A tyrosine sits midway along a helix near the C-terminus of our target, a YgiT-type zinc finger protein from Desulfobacterales (the sequence may be just one domain of it). Around it lie a methionine, a tryptophan and several lysines. We follow an 89-residue helical minibinder directed at this surface. All structures and outcomes here are computed predictions, and none is a laboratory measurement.

Target sequence: MNCIFCQSEINDDDILKDGIDARVAGEKTFPLEYNCPECIHVWVTESCAGRFPLDPFFQDPERRITLSRCIRKLCEQNHDNRLQGPLSLQKLSYLWMKK

Starting binder: SVEELAELLERLAEALIAFTEERLKETGDPRLRDAIERARSIKAGIRGASATTLANMFTAFVQIYQLARGNAKPSKRVQELFDKVFNAL

A model of the two together, with the target as the first chain:
Amino acid sequence: MNCIFCQSEINDDDILKDGIDARVAGEKTFPLEYNCPECIHVWVTESCAGRFPLDPFFQDPERRITLSRCIRKLCEQNHDNRLQGPLSLQKLSYLWMKK
Amino acid sequence: SVEELAELLERLAEALIAFTEERLKETGDPRLRDAIERARSIKAGIRGASATTLANMFTAFVQIYQLARGNAKPSKRVQELFDKVFNAL
């Protein structure tokens, strides 16, 4: 699969948390948590995984790449290079605004 | 609380509309007229809205601010209110 932000190839071994939504039985969503070569660590809420791909503002690849850079920076601020919790769509919007 | 979030979001909306009106005067960009009308429409719906609806309004306000700001100097007042609303989400 490809990273929802930078489009880097994500191997199955990099997927840390699958995005299967039980309310939509048998339908896979984007992975909720995975390692990414550009973003370092991606972790999103269930709601964000379902809504971000359809968000008209973030369908722009340039905006998605900008978010990728923001996420990497967040990871690098932590000693373990990991996000401390899942990112919501509101958090992504806030990161975009503060870029 | 939802009530606190709504109050902060109303303050953000007012500051954002004022900023966007000034940017419209400075640039003449007709897209900012539409942005002001959208911001006013969203503001009218804040009172009584659910927490989920308020969070979506926050995202919409970010988009309006980025359009209005463009390459201009950030508004300290608007960004402080974005920070306050975000911390209340």

The binder uses mainly its third and fourth helices. Its Phe58 and Phe86 both lie against the target's Tyr94, while its Val62, Tyr65, Gln79 and Phe82 gather around the target's Met97. Each round alters the running best and is compared with it.

Round 1 changes Phe86→Asn, and the result is a poorer predicted binder. In helix 4, the phenylalanine rests against the target's Lys91 and Tyr94, whereas the asparagine variant cannot be placed reliably on the target. A small amide is probably a poor substitute for a ring that covers both a tyrosine and the hydrocarbon stem of a lysine.

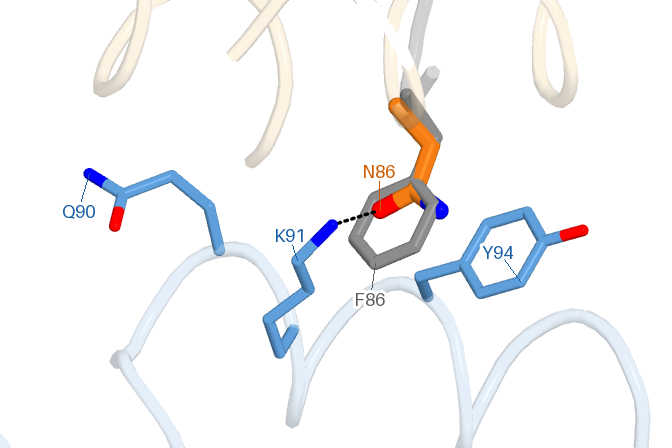
Phe86→Asn near the target's Gln90, Lys91 and Tyr94, with the old side chain in gray, the new one in orange and target residues in blue. These views use one predicted model apiece and draw its polar contacts as dashes; the description keeps to bonds found in a majority of the models.

In round 2, Phe19→Tyr is predicted to strengthen binding. This helix 1 position makes no lasting contact with the target, with or without the added hydroxyl, so contacts do not explain the gain. Tyr19 joins the running best.

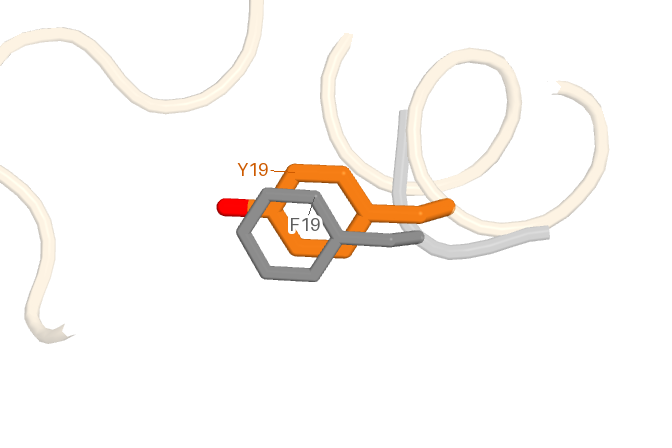
Phe19→Tyr, with no target residue near enough to draw.

Round 3 tries Leu12→Asn, which leaves predicted affinity about the same. Neither side chain, again in helix 1, engages the target, yet contacts shift elsewhere. The binder's Val62 and Phe82 pick up the target's Tyr94, and its Phe86 reaches Leu74. Meanwhile its Ala55 and Asn56 lose hydrogen bonds to Gln90 and Arg51 respectively, and Val62 leaves Ser93. The gains and losses may cancel, and the change is not kept.

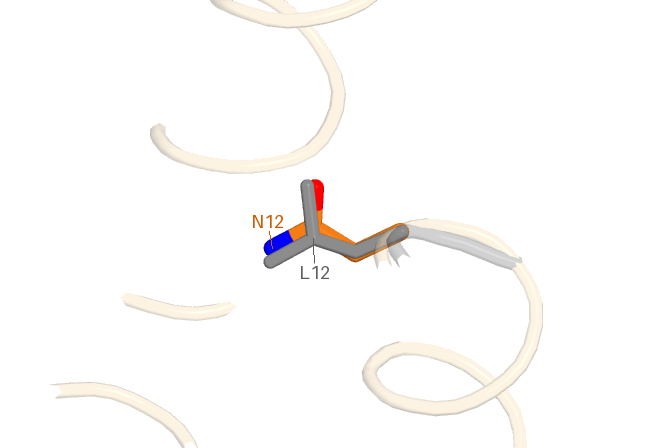
Leu12→Asn, with the old binder laid onto the new pose and no target residue close enough to show.

Round 4 pairs Arg69→Gln with Phe86→Gln, and the variant is far inferior by the score. The binder's Arg69, in helix 3, sits near the target's Lys99, so removing its positive charge could relieve repulsion. But the ring against Lys91 and Tyr94 goes too, and no dependable pose remains. Round 1 makes the lost ring the likelier cause, though the effects are not separated.

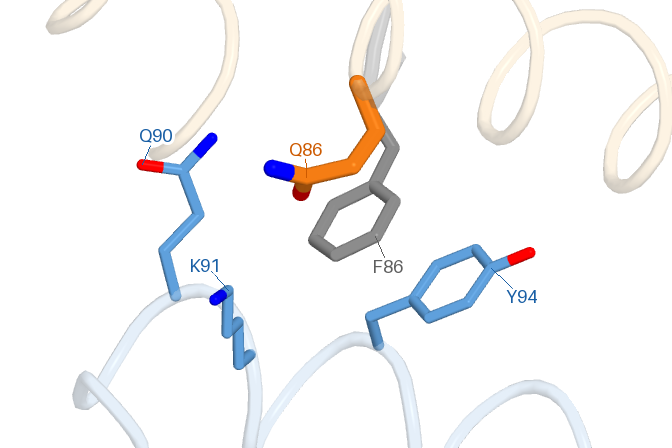
Phe86→Gln beside the target's Gln90, Lys91 and Tyr94.

With Phe86→Glu in round 5, predicted affinity is much lower. A glutamate could in principle pair with the target's Lys91, but the model finds no convincing arrangement. This spot appears to need nonpolar surface against Lys91 and Tyr94 more than an opposite charge.

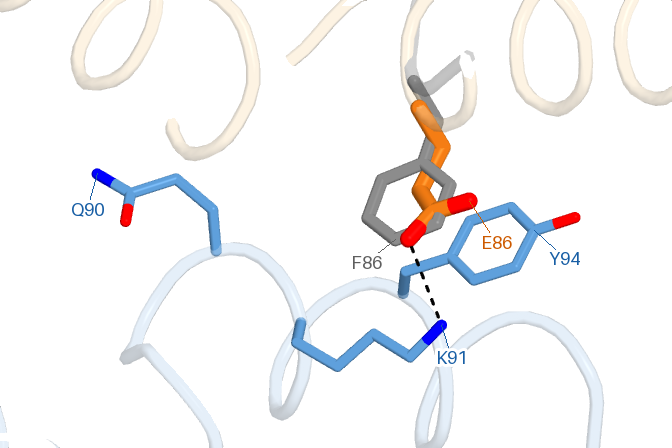
Phe86→Glu with the target's Gln90, Lys91 and Tyr94.

Round 6 combines Gln79→Met and Asp83→Arg, both in helix 4, and gives a much poorer predicted binder. Gln79 only grazes the target's Lys98, while Asp83 forms a salt bridge with that lysine and a hydrogen bond to Tyr94. The variant's position is uncertain. Putting a positive charge where Lys98 had an acidic partner is a plausible cause, although the methionine may contribute.

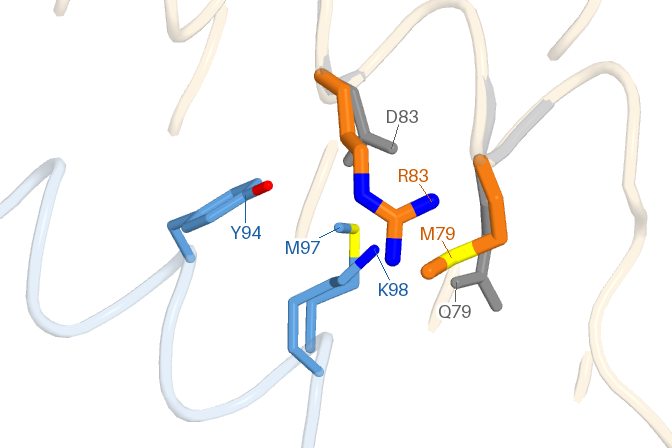
Asp83→Arg and Gln79→Met, overlaid on the earlier pose, by the target's Tyr94, Met97 and Lys98.

In round 7, Gln66→Leu, Arg69→Ser and Phe82→His together are predicted to weaken binding greatly. Beforehand, the binder's Gln66 lies against the target's Trp96 and Met97, Arg69 is near Lys99, and Phe82 touches Met97. Afterwards the complex is ill defined. Two neighbours of Met97 change at once, which may disrupt its nonpolar surroundings, but no single change can be blamed.

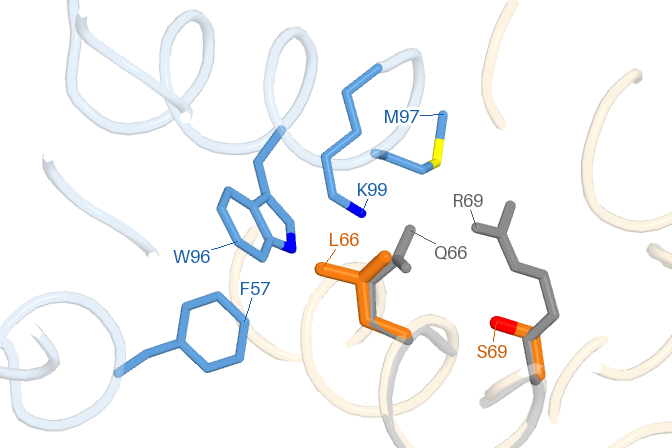
Gln66→Leu and Arg69→Ser, superposed on the earlier pose, with the target's Phe57, Trp96, Met97 and Lys99.

Round 8 makes Phe58→His and Gln63→Thr in helix 3, and predicted affinity is far lower. The binder's Phe58 covers the target's Gln90 and Tyr94, and its Gln63 meets Phe57 in a target loop. The variant has no trustworthy placement. Histidine is smaller and more polar than phenylalanine, and threonine is shorter than glutamine, so either could loosen the fit.

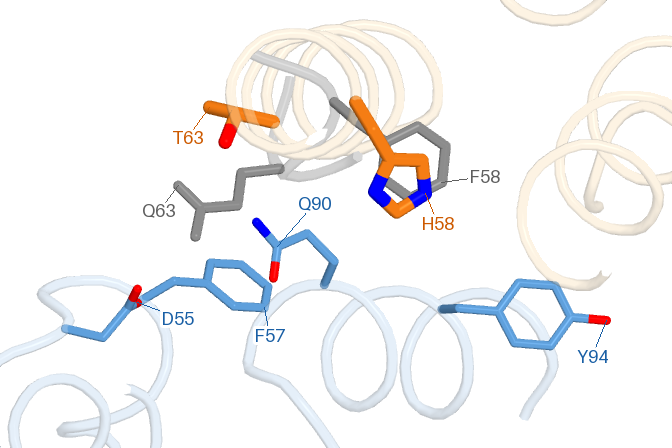
Phe58→His and Gln63→Thr among the target's Asp55, Phe57, Gln90 and Tyr94.

Arg69→Ile and Asp83→Trp make up round 9, which is greatly inferior by the score. The charge near the target's Lys99 is removed, but so is the carboxylate serving Tyr94 and Lys98, and the model cannot settle on a pose. Tryptophan is bulky and cannot form a salt bridge. As in round 6, losing Asp83 is a reasonable but unproven explanation.

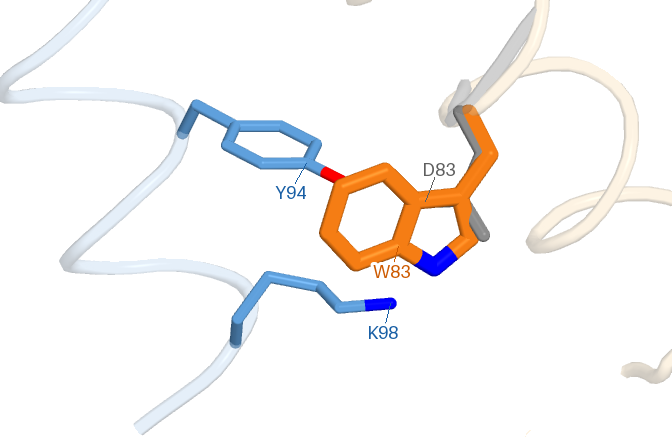
Asp83→Trp, laid onto the earlier pose, next to the target's Tyr94 and Lys98.

Round 10 introduces Gln66→Glu and Phe82→His, yielding a far poorer predicted binder. The original residues both touch the target's Met97, with Gln66 also on Trp96, and the new contacts cannot be read with confidence. His82 also features in round 7, suggesting that a polar ring suits Met97 badly, but it has company both times.

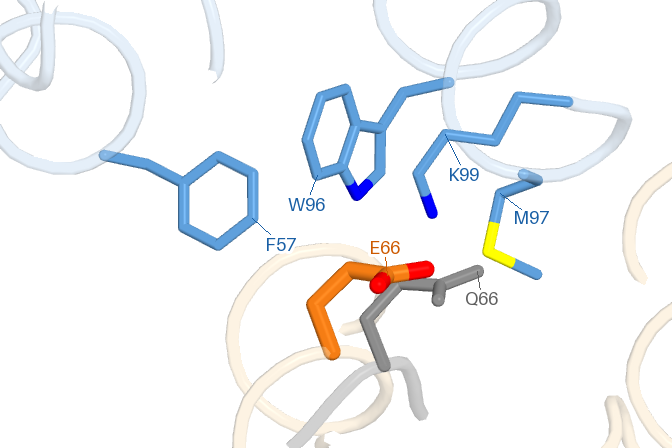
Gln66→Glu near the target's Phe57, Trp96, Met97 and Lys99.

For round 11, Ala55→Glu with Asn56→Leu is predicted to weaken binding. In helix 3, Ala55 nestles against the target's Gln90 and hydrogen-bonds to it through the backbone, while Asn56 hydrogen-bonds to Arg51 and Gln90. The variant docks without any certainty. Leucine's side chain cannot make those bonds, and glutamate may crowd the alanine's space.

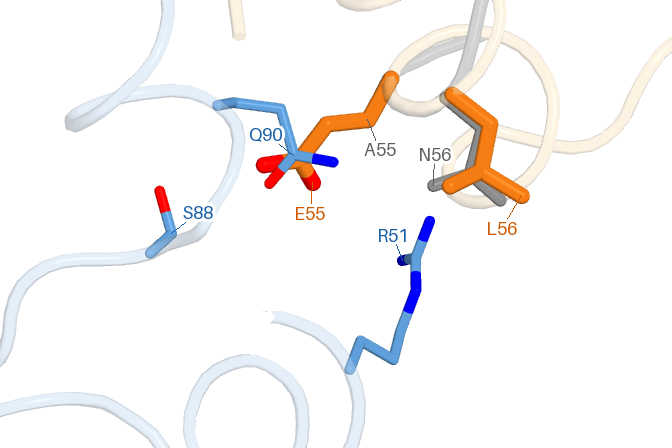
Ala55→Glu and Asn56→Leu, placed on the earlier pose, with the target's Arg51, Ser88 and Gln90.

Round 12 brings Val62→Ile and Arg69→Ala, and predicted affinity is lower. The binder's Val62 fits against the target's Ser93 and Met97, and Arg69 lies near Lys99. No reliable pose emerges for the variant. One extra carbon may be too much at position 62, or the arginine may be useful despite its charge.

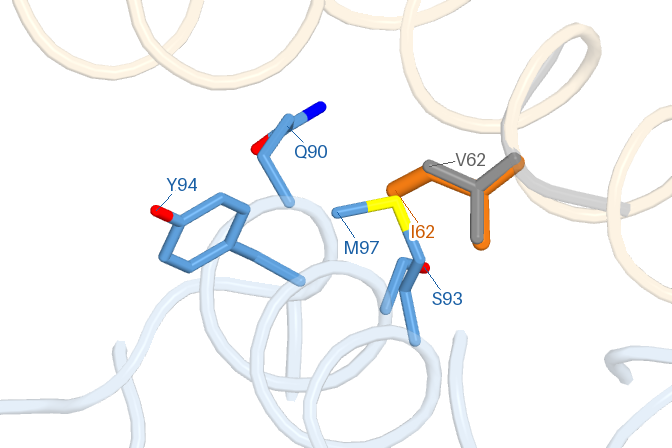
Val62→Ile, overlaid on the earlier pose, amid the target's Gln90, Ser93, Tyr94 and Met97.

In round 13, Asp34→Glu, Ala49→Ser and Gln66→Glu produce a much better predicted binder. Positions 34, in helix 2, and 49, in a loop, stay clear of the target. Glu66 keeps the glutamine's contacts with the target's Trp96 and Met97, adds Phe57, and forms a salt bridge with Lys99. The binder's Thr59 also gains contact with the target's Leu89.

Glutamate offers nearly the same shape as glutamine plus a complementary charge, so the salt bridge is an attractive explanation, though it is not isolated. The same glutamate appears in round 10, which points further toward His82 as the trouble there. All three changes are carried forward.

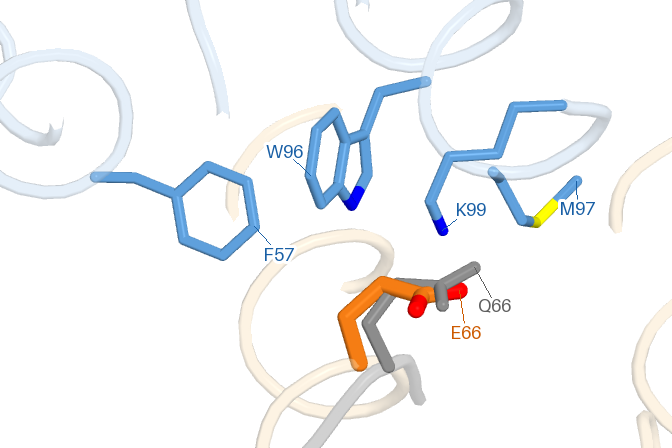
Gln66→Glu alongside the target's Phe57, Trp96, Met97 and Lys99.

Round 14 applies Leu12→Asn and Glu80→Ala, and the design is superior by the score. Neither position holds a contact with the target before or after. Elsewhere, the binder's Val62 gains contact with the target's Met97, and its Gln63 hydrogen-bonds to Ser93, so the effect is presumably indirect. Asn12 alone is neutral in round 3, but in a different background, so we cannot simply credit Ala80. Both enter the running best.

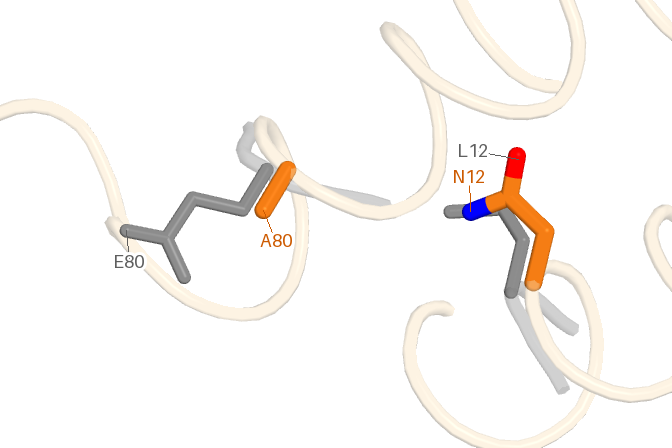
Leu12→Asn and Glu80→Ala, with no target residue within drawing range.

Round 15 combines Phe58→Arg, Glu66→Ile and Leu89→Phe, which are predicted to weaken binding sharply. The ring on the target's Gln90 and Tyr94 becomes a charged chain, the acid paired with Lys99 becomes nonpolar, and the binder's terminal leucine, which touches Gln90, grows bulkier. The pose becomes unreliable, and any of the three could be responsible.

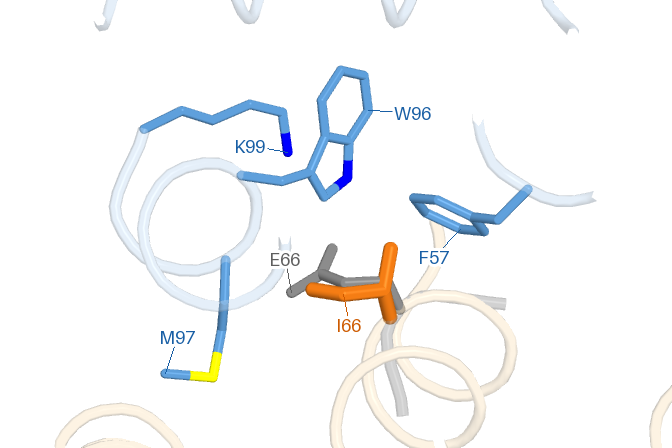
Glu66→Ile, set onto the earlier pose, with the target's Phe57, Trp96, Met97 and Lys99.

With Asn56→His, Arg69→Gln and Phe86→Ile in round 16, predicted affinity is much lower. His56 keeps a hydrogen bond to the target's Arg51 and rests against it, but loses the bond to Gln90. Gln69 no longer engages the target. Ile86 still touches Tyr94 but trades Lys91 for Gln90. The binder's Val62 and Glu66 also lose Met97, and its Gln63 loses the bond to Ser93. This suggests a wider loosening that easing the repulsion at Lys99 does not offset.

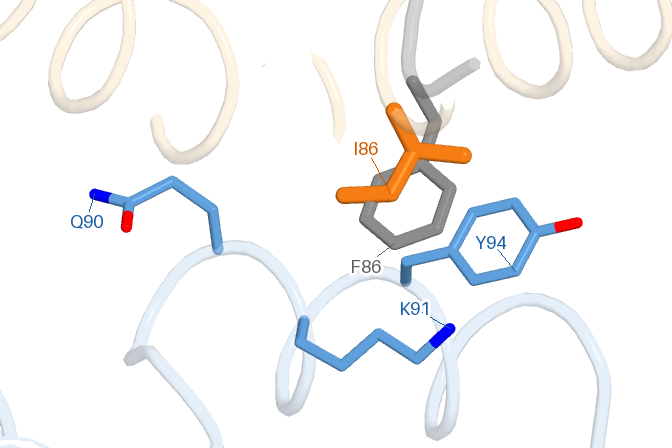
Phe86→Ile near the target's Gln90, Lys91 and Tyr94.

The best design overall is that of round 14, carrying Leu12→Asn, Phe19→Tyr, Asp34→Glu, Ala49→Ser, Gln66→Glu and Glu80→Ala. It is a far better predicted binder than the starting design, and its interface is modelled with confidence.

Final binder: SVEELAELLERNAEALIAYTEERLKETGDPRLREAIERARSIKAGIRGSSATTLANMFTAFVQIYELARGNAKPSKRVQALFDKVFNAL

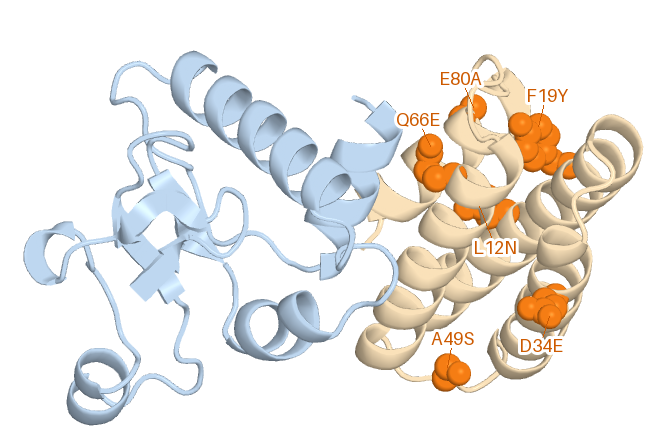
The whole final complex, with the target pale blue, the binder pale orange and side chains that differ from the start as orange spheres.

For this target, the predictions favor nonpolar cover over Tyr94 and Met97, bordered by acids that meet the lysines. On the binder, the clearest requirement is at position 86, where phenylalanine outperforms all the replacements tried. Evidence from combined changes also supports Phe58 against the target's Tyr94, Phe82 and a compact Val62 against Met97, and Asp83 and Glu66 paired with Lys98 and Lys99 respectively. At the polar edge, it favors a small Ala55 and a hydrogen-bonding Asn56 facing the target's Gln90 and Arg51.

The predictions argue against polar or charged replacements for the three interface phenylalanines, and against a basic or bulky residue at position 83. They also give no support to removing the binder's Arg69 merely because it neighbours a lysine, since every variant lacking it fares worse, although always alongside other changes.